Shaping a nanobody against a DUF4359 domain

A phenylalanine sits where a strand gives way to a helix in our target, a DUF4359 domain-containing protein from Spirulinaceae. Around it lie prolines, aliphatic side chains and a few polar ones.

Target sequence: MSAPPVASESALGLTALLGGSLLSLGTSAIAPTAAHAYIARSEISLTRQGTETYTAMLRRAEAIARAAAQRSFDSDVLVSSVSITVVGQNSGAIAPVFRLDVNRNNWRRQPDPQQWSTYFPISKLLLGFE

Starting nanobody: QVQLQESGGGLVQAGGSLRLSCAASGTILIIIYMGWYRQAPGKERELVAGIFGDFFPNYADSVKSRFTISRDNAKNTVYLQMNSLKPEDTAVYYCAAHENSPDVPLYWGQGTQVTVSS

This is the structural model for those sequences.
Amino acid sequence: MSAPPVASESALGLTALLGGSLLSLGTSAIAPTAAHAYIARSEISLTRQGTETYTAMLRRAEAIARAAAQRSFDSDVLVSSVSITVVGQNSGAIAPVFRLDVNRNNWRRQPDPQQWSTYFPISKLLLGFE
Amino acid sequence: QVQLQESGGGLVQAGGSLRLSCAASGTILIIIYMGWYRQAPGKERELVAGIFGDFFPNYADSVKSRFTISRDNAKNTVYLQMNSLKPEDTAVYYCAAHENSPDVPLYWGQGTQVTVSS
Repeated sequence: MSAPPVASESALGLTALLGGSLLSLGTSAIAPTAAHAYIARSEISLTRQGTETYTAMLRRAEAIARAAAQRSFDSDVLVSSVSITVVGQNSGAIAPVFRLDVNRNNWRRQPDPQQWSTYFPISKLLLGFE
Repeated sequence: QVQLQESGGGLVQAGGSLRLSCAASGTILIIIYMGWYRQAPGKERELVAGIFGDFFPNYADSVKSRFTISRDNAKNTVYLQMNSLKPEDTAVYYCAAHENSPDVPLYWGQGTQVTVSS
């Protein structure tokens, strides 16, 4: 299953090698297509607490999504972007309230769900907050 | 400024199937939500199924395993495939749509009758 690194002093360009492998750590003999950056996709559900307003539920949802995005980026360097759908629930009704879509560079620059989320205002009505 | 036109209703025997369609026209704005609601005589209008974009369908519990909502974004058309129909599904079915603006109310179609005979 493994692909050995540079075999013999080969494709690394012959030039000043240290053990053929030259820091070939990453050199020619390796087929680097085995590990690919990817989008981490997830869904988070939360239920209205007590009589909280829709805005209060959104702020709580944003805090949860912020933590989830950060955990995804921190847990795997191959995660290039996250896509988190947050679904609200109230009295049996369910509807998405926002989806956070952000790449790693933008998240590092501004780790703020409000900046990178698409909101679904109709969900206030569908969830019965009126 | 959105007009909605439903089609596909009719009379069907219990256990049968129907497919409703709803086409939206008139607007330039992106319609983020489309859905189906129904109202039986003497009852309140209730959600049957809705879909956000092309990625998040949702259903009333009473129809979850029997109905499927889908959407053709290129045509701004939503479909409701209704299988294993029961007499209690008898109602006027209304299409609804919402633009991506919190100040705009839902747009509603005129409704199409679905009648399921036993």

Every structure and effect on binding here is a model's prediction, plausible but never measured. Numbering runs sequentially along each chain, without an antibody scheme. Mutated residues belong to the binder, and the residues they touch belong to the target. Each variant is compared with the baseline, the best design so far.

We begin with S101N in CDR3. The starting design has no reliable pose, so Ser101 has no contacts we can assign. Predicted affinity rises, and this variant becomes the baseline. The nanobody now has a defined pose, but Asn101 makes no lasting contact, so any benefit is probably indirect, perhaps through loop shape.

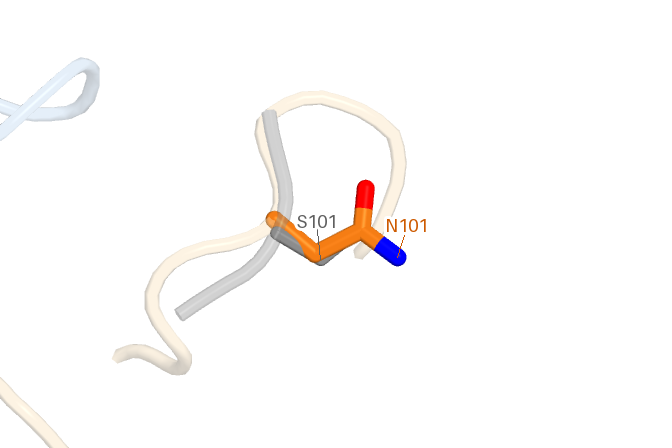
S101N, with no target residue close enough to draw; close-ups show old side chains in gray, new ones in orange and target residues in blue. Only one of the repeated predictions is pictured each time, with dashes for its possible hydrogen bonds; some don't hold up in repeat predictions, and the text doesn't count them.

F52I changes a CDR2 residue that lies against Ala95, Pro96, Phe120, Ile122 and Leu126. The variant is expected to be a weaker binder, and Phe52 stays. The model can no longer place the nanobody reliably. A branched side chain probably cannot bridge strands and helix as the flat ring does.

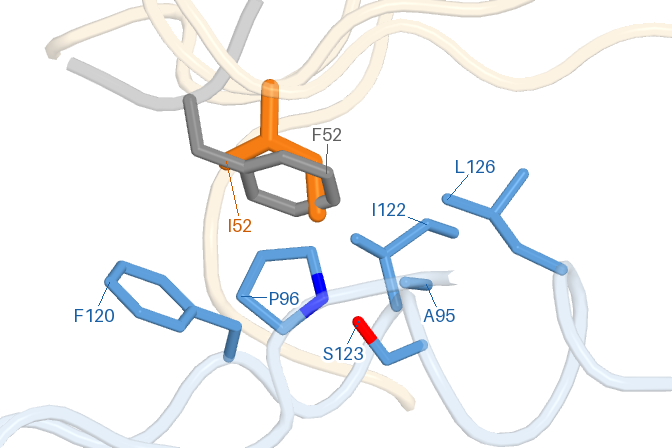
F52I among target residues Ala95, Pro96, Phe120, Ile122 and Leu126.

F56W/P57T alters two CDR2 neighbours: Phe56 rests on Val87 and Pro96, while Pro57 has no regular partner. Predicted affinity rises sharply, and both mutations join the baseline. Trp56 keeps the old contacts, adds Ile94 and Ala95, and hydrogen-bonds to Glu43. Thr57 stays off the target, while the binder's Phe55 gains Pro96 and its Leu106 gains Ile122. The indole, larger and able to donate a hydrogen bond, is an attractive explanation, but replacing proline may also free the backbone, and neither mutation is tested alone.

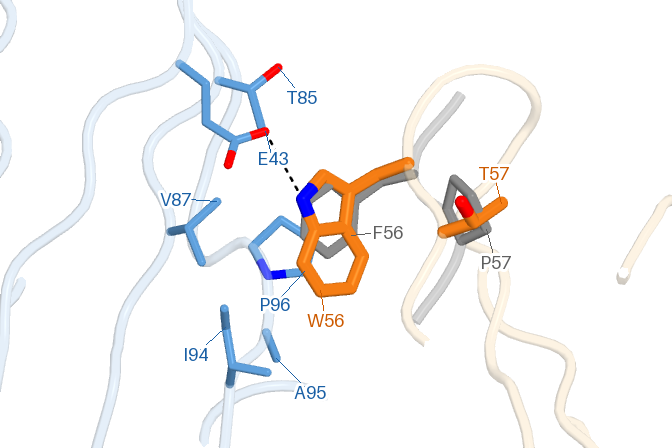
F56W/P57T with target residues Glu43, Val87, Ile94, Ala95 and Pro96.

In F55Y/L106F, the outgoing Phe55 touches Thr85, Pro96, Arg99 and Phe120, and Leu106 in CDR3 touches Ile122 and Leu125. We expect a much weaker binder and keep neither change. The pose shifts: Tyr55 retains only Arg99 and Phe120, Phe106 trades Ile122 for Leu126, and the binder's Phe52 loses Phe120. Added bulk at either position could be responsible.

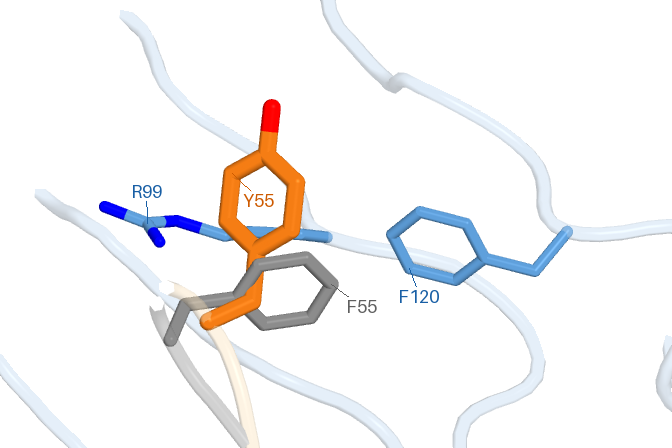
F55Y beside target Arg99 and Phe120, with the old binder laid onto the new pose.

N58K replaces a CDR2 asparagine resting on Ile94. Predicted affinity falls, so Asn58 remains. Lysine still touches Ile94, but the binder's Trp56 loses Ala95 and its Leu106 loses Ile122. A longer side chain may unsettle the fit elsewhere.

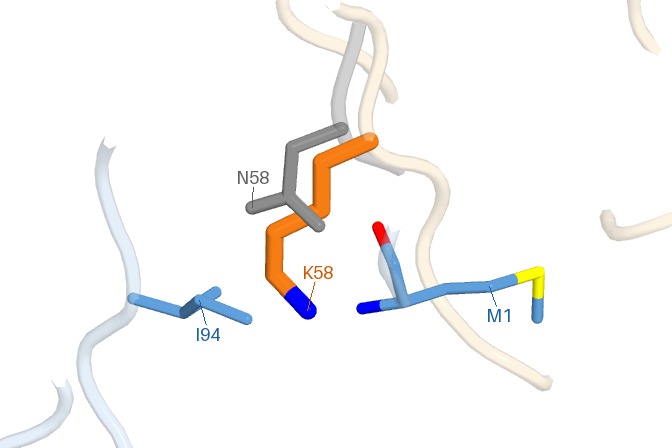
N58K with target Met1 and Ile94.

P105R replaces a CDR3 proline that has no persistent contact. This variant is expected to be a stronger binder and becomes the baseline. Arg105 only grazes Ile122, but the binder's Val104 now settles onto Pro121, Ile122 and Leu125, while its Pro102 leaves Pro121. The gain seems to come from a rearranged loop that presents valine to the hydrophobic helix.

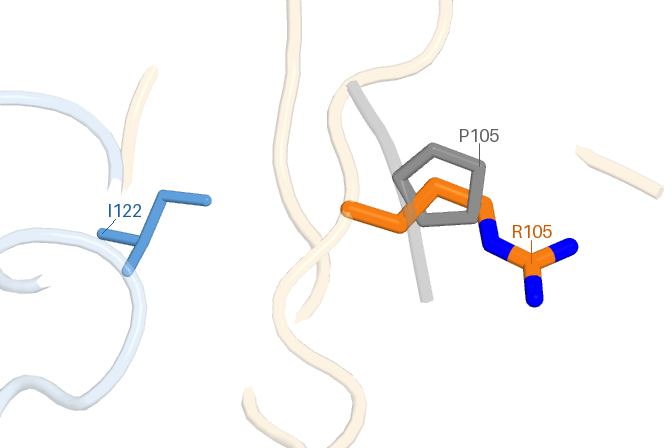
P105R near target Ile122.

F52Y/L106I adds a hydroxyl to Phe52, which spans Ala95, Pro96, Phe120, Ile122 and Leu126, and reshapes Leu106, which lies on Ile122 and Leu125. Predicted affinity falls steeply, and the baseline stands. No dependable pose emerges. Burying a hydroxyl among nonpolar residues could be costly, but this pair cannot separate the two effects.

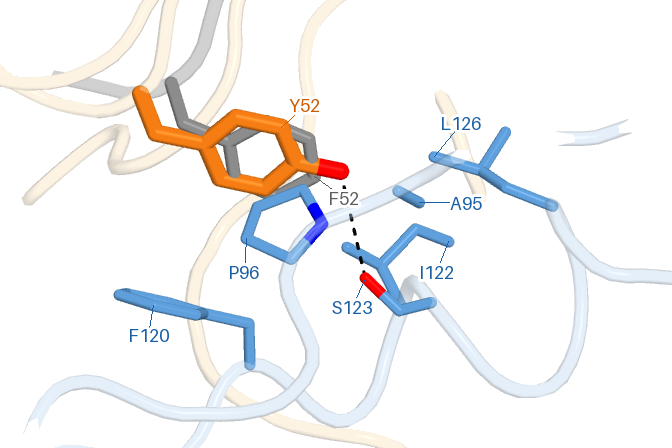
F52Y among target Ala95, Pro96, Phe120, Ile122 and Leu126.

L106I alone tests the leucine on Ile122 and Leu125. The result is a large fall in predicted affinity, so leucine stays. Ile106 holds Leu125 but loses Ile122, suggesting that branching next to the backbone shortens its reach. Since this mutation is harmful by itself, the previous result cannot be pinned on Tyr52.

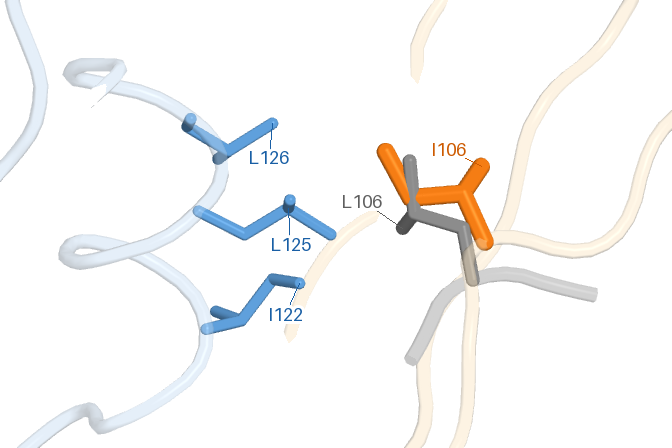
L106I beside target Ile122, Leu125 and Leu126.

F55A/H98Y changes Phe55, which now touches Arg99 and Phe120, and His98 in CDR3, which touches Ile122. A far weaker binder is expected, and the pair is discarded. Ala55 makes no sustained contact, Tyr98 still meets Ile122, and the binder's Val104 loses Leu125. Removing the ring at 55 plausibly hurts, though tyrosine may also crowd CDR3.

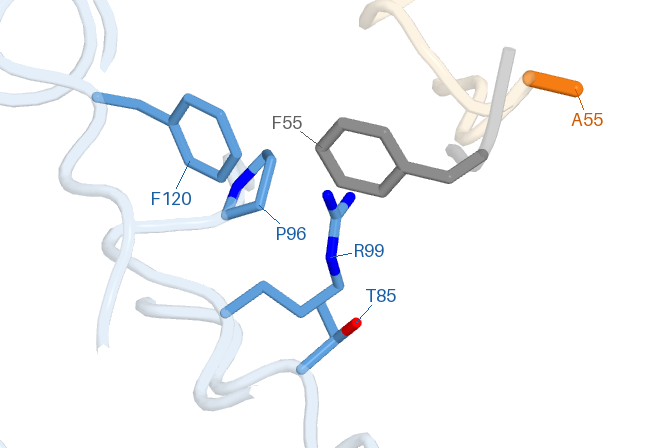
F55A with target Thr85, Pro96, Arg99 and Phe120.

I32T puts a smaller, polar side chain in CDR1, where Ile32 leans on Phe120. Predicted affinity is essentially unchanged, and the baseline keeps isoleucine. Thr32 no longer holds Phe120, so that contact appears to contribute little.

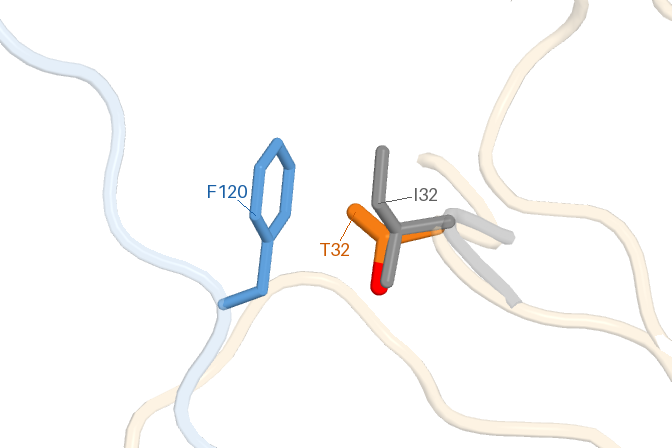
I32T near target Phe120.

Next door, Y33H replaces a tyrosine lying across Ile122 and Leu126. Predicted affinity falls a long way, and Tyr33 is retained. His33 merely brushes Leu126. Its smaller, more polar ring probably covers this hydrophobic pair poorly.

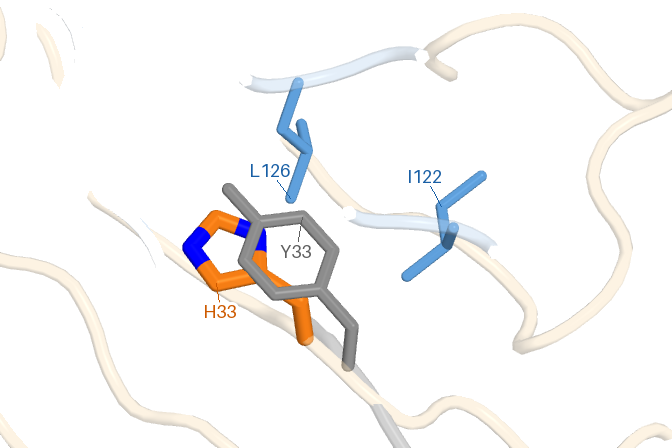
Y33H beside target Ile122 and Leu126.

F55G/H98S removes two rings, that of Phe55 from Arg99 and Phe120 and that of His98 from Ile122. The variant is expected to be a much weaker binder and is dropped. The model finds no trustworthy pose. Lost packing at either position, or glycine's added flexibility, could account for this.

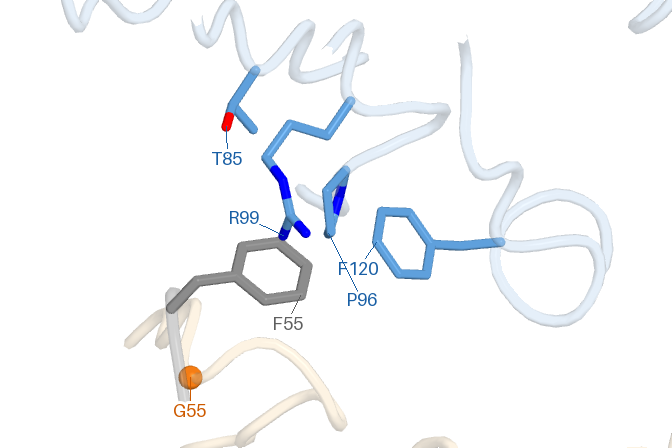
F55G with target Thr85, Pro96, Arg99 and Phe120.

R105A shortens the arginine that lightly touches Ile122. Predicted affinity falls markedly, so Arg105 stays. Ala105 has no stable contact, and the binder's Val104 loses all three helix partners as its Asn100 and Pro102 move onto Pro121. Simply lacking proline is therefore not enough: arginine seems to support the loop arrangement, although the contacts do not show how.

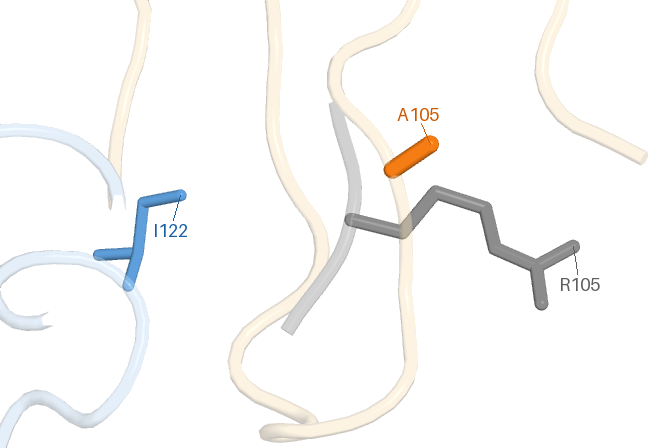
R105A near target Ile122.

N58Y puts an aromatic ring where Asn58 meets Ile94. We expect a considerably weaker binder, and the baseline holds. Tyr58 still touches Ile94, and the binder's Leu106 even gains Leu126, so the contacts do not explain the loss. Together with the lysine result, it hints at limited room here.

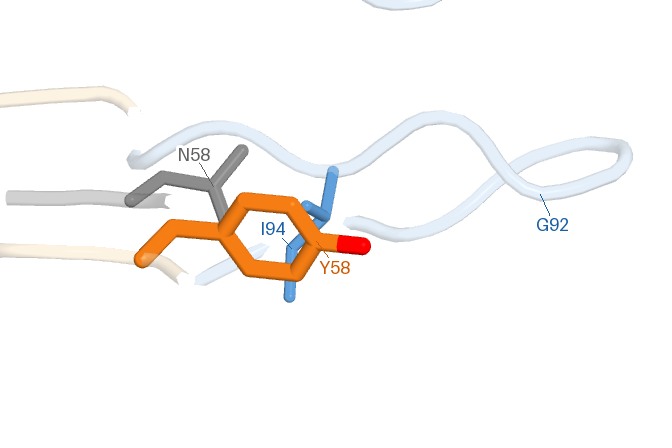
N58Y with target Gly92 and Ile94.

Y33L offers an aliphatic replacement for the tyrosine on Ile122 and Leu126. Predicted affinity falls heavily, and tyrosine stays. Leu33 keeps only Leu126. Elsewhere in the binder, Phe52 loses Leu126, Trp56 loses Ala95 and Asn58 loses Ile94, while Pro102 gains Pro121. As with histidine, Ile122 goes untouched from this position, suggesting that reach matters beyond hydrophobicity.

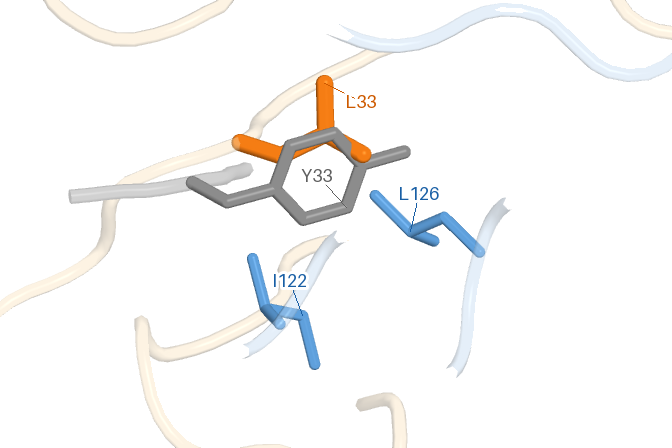
Y33L beside target Ile122 and Leu126.

L106R brings a charge to the position that contacts Ile122 and Leu125. The expected result is a far weaker binder, so the baseline is unchanged. Arg106 just skims Leu126, and the binder's Val104 leaves the helix. Its Asn100 and Pro102 reach Pro121, and Asn100 hydrogen-bonds to the backbone of Ile122, apparently without making up for the lost packing. All three replacements of Leu106 lose Ile122, which points to a need for leucine's shape.

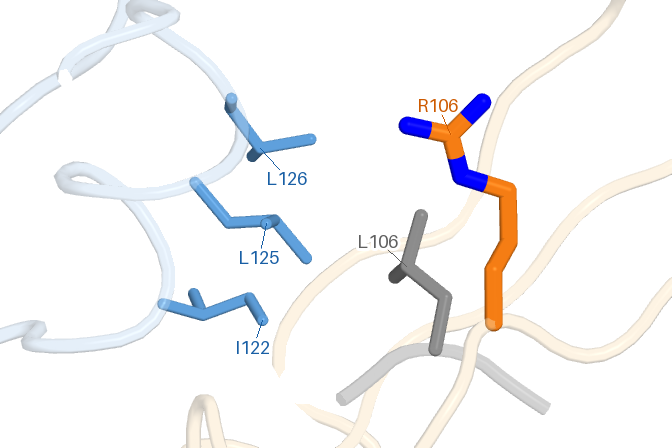
L106R beside target Ile122, Leu125 and Leu126.

The best design overall carries F56W/P57T/S101N/P105R. It has a confidently modelled interface and is expected to be a much stronger binder than the start.

Final nanobody: QVQLQESGGGLVQAGGSLRLSCAASGTILIIIYMGWYRQAPGKERELVAGIFGDFWTNYADSVKSRFTISRDNAKNTVYLQMNSLKPEDTAVYYCAAHENNPDVRLYWGQGTQVTVSS

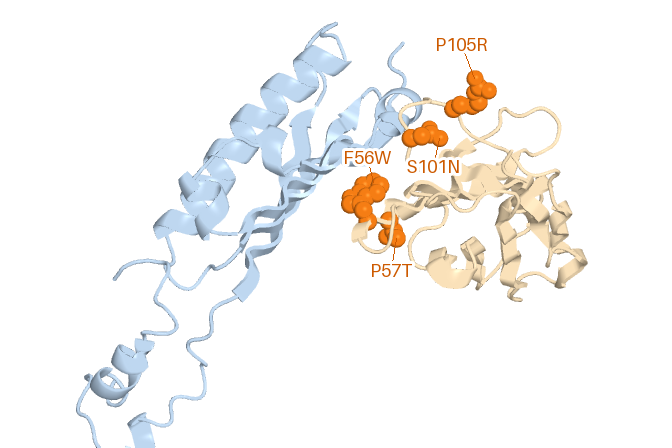
The final complex, with the target in pale blue, the binder in pale orange and side chains that differ from the start as orange spheres.

The predictions favor close-fitting, largely hydrophobic coverage of two adjoining surfaces. On the target's helix, Pro121, Ile122, Leu125 and Leu126 are covered by the binder's large ring at Tyr33, its aliphatic Val104 and Leu106, and His98. Phe52 bridges from there to the strands. On the strands, Trp56 covers Val87, Ile94, Ala95 and Pro96 while hydrogen-bonding to Glu43, Phe55 meets Arg99 and Phe120, and compact Asn58 borders Ile94. The evidence for Phe55, Trp56 and His98 comes only from paired mutations.

The predictions also favor keeping Asn101 and Arg105, which seem to act indirectly, while position 32 tolerates threonine. They argue against smaller side chains at 33, isoleucine at 52, bulk at 58, and altered branching or charge at 106. Above all, they favor keeping the target's Ile122 well covered.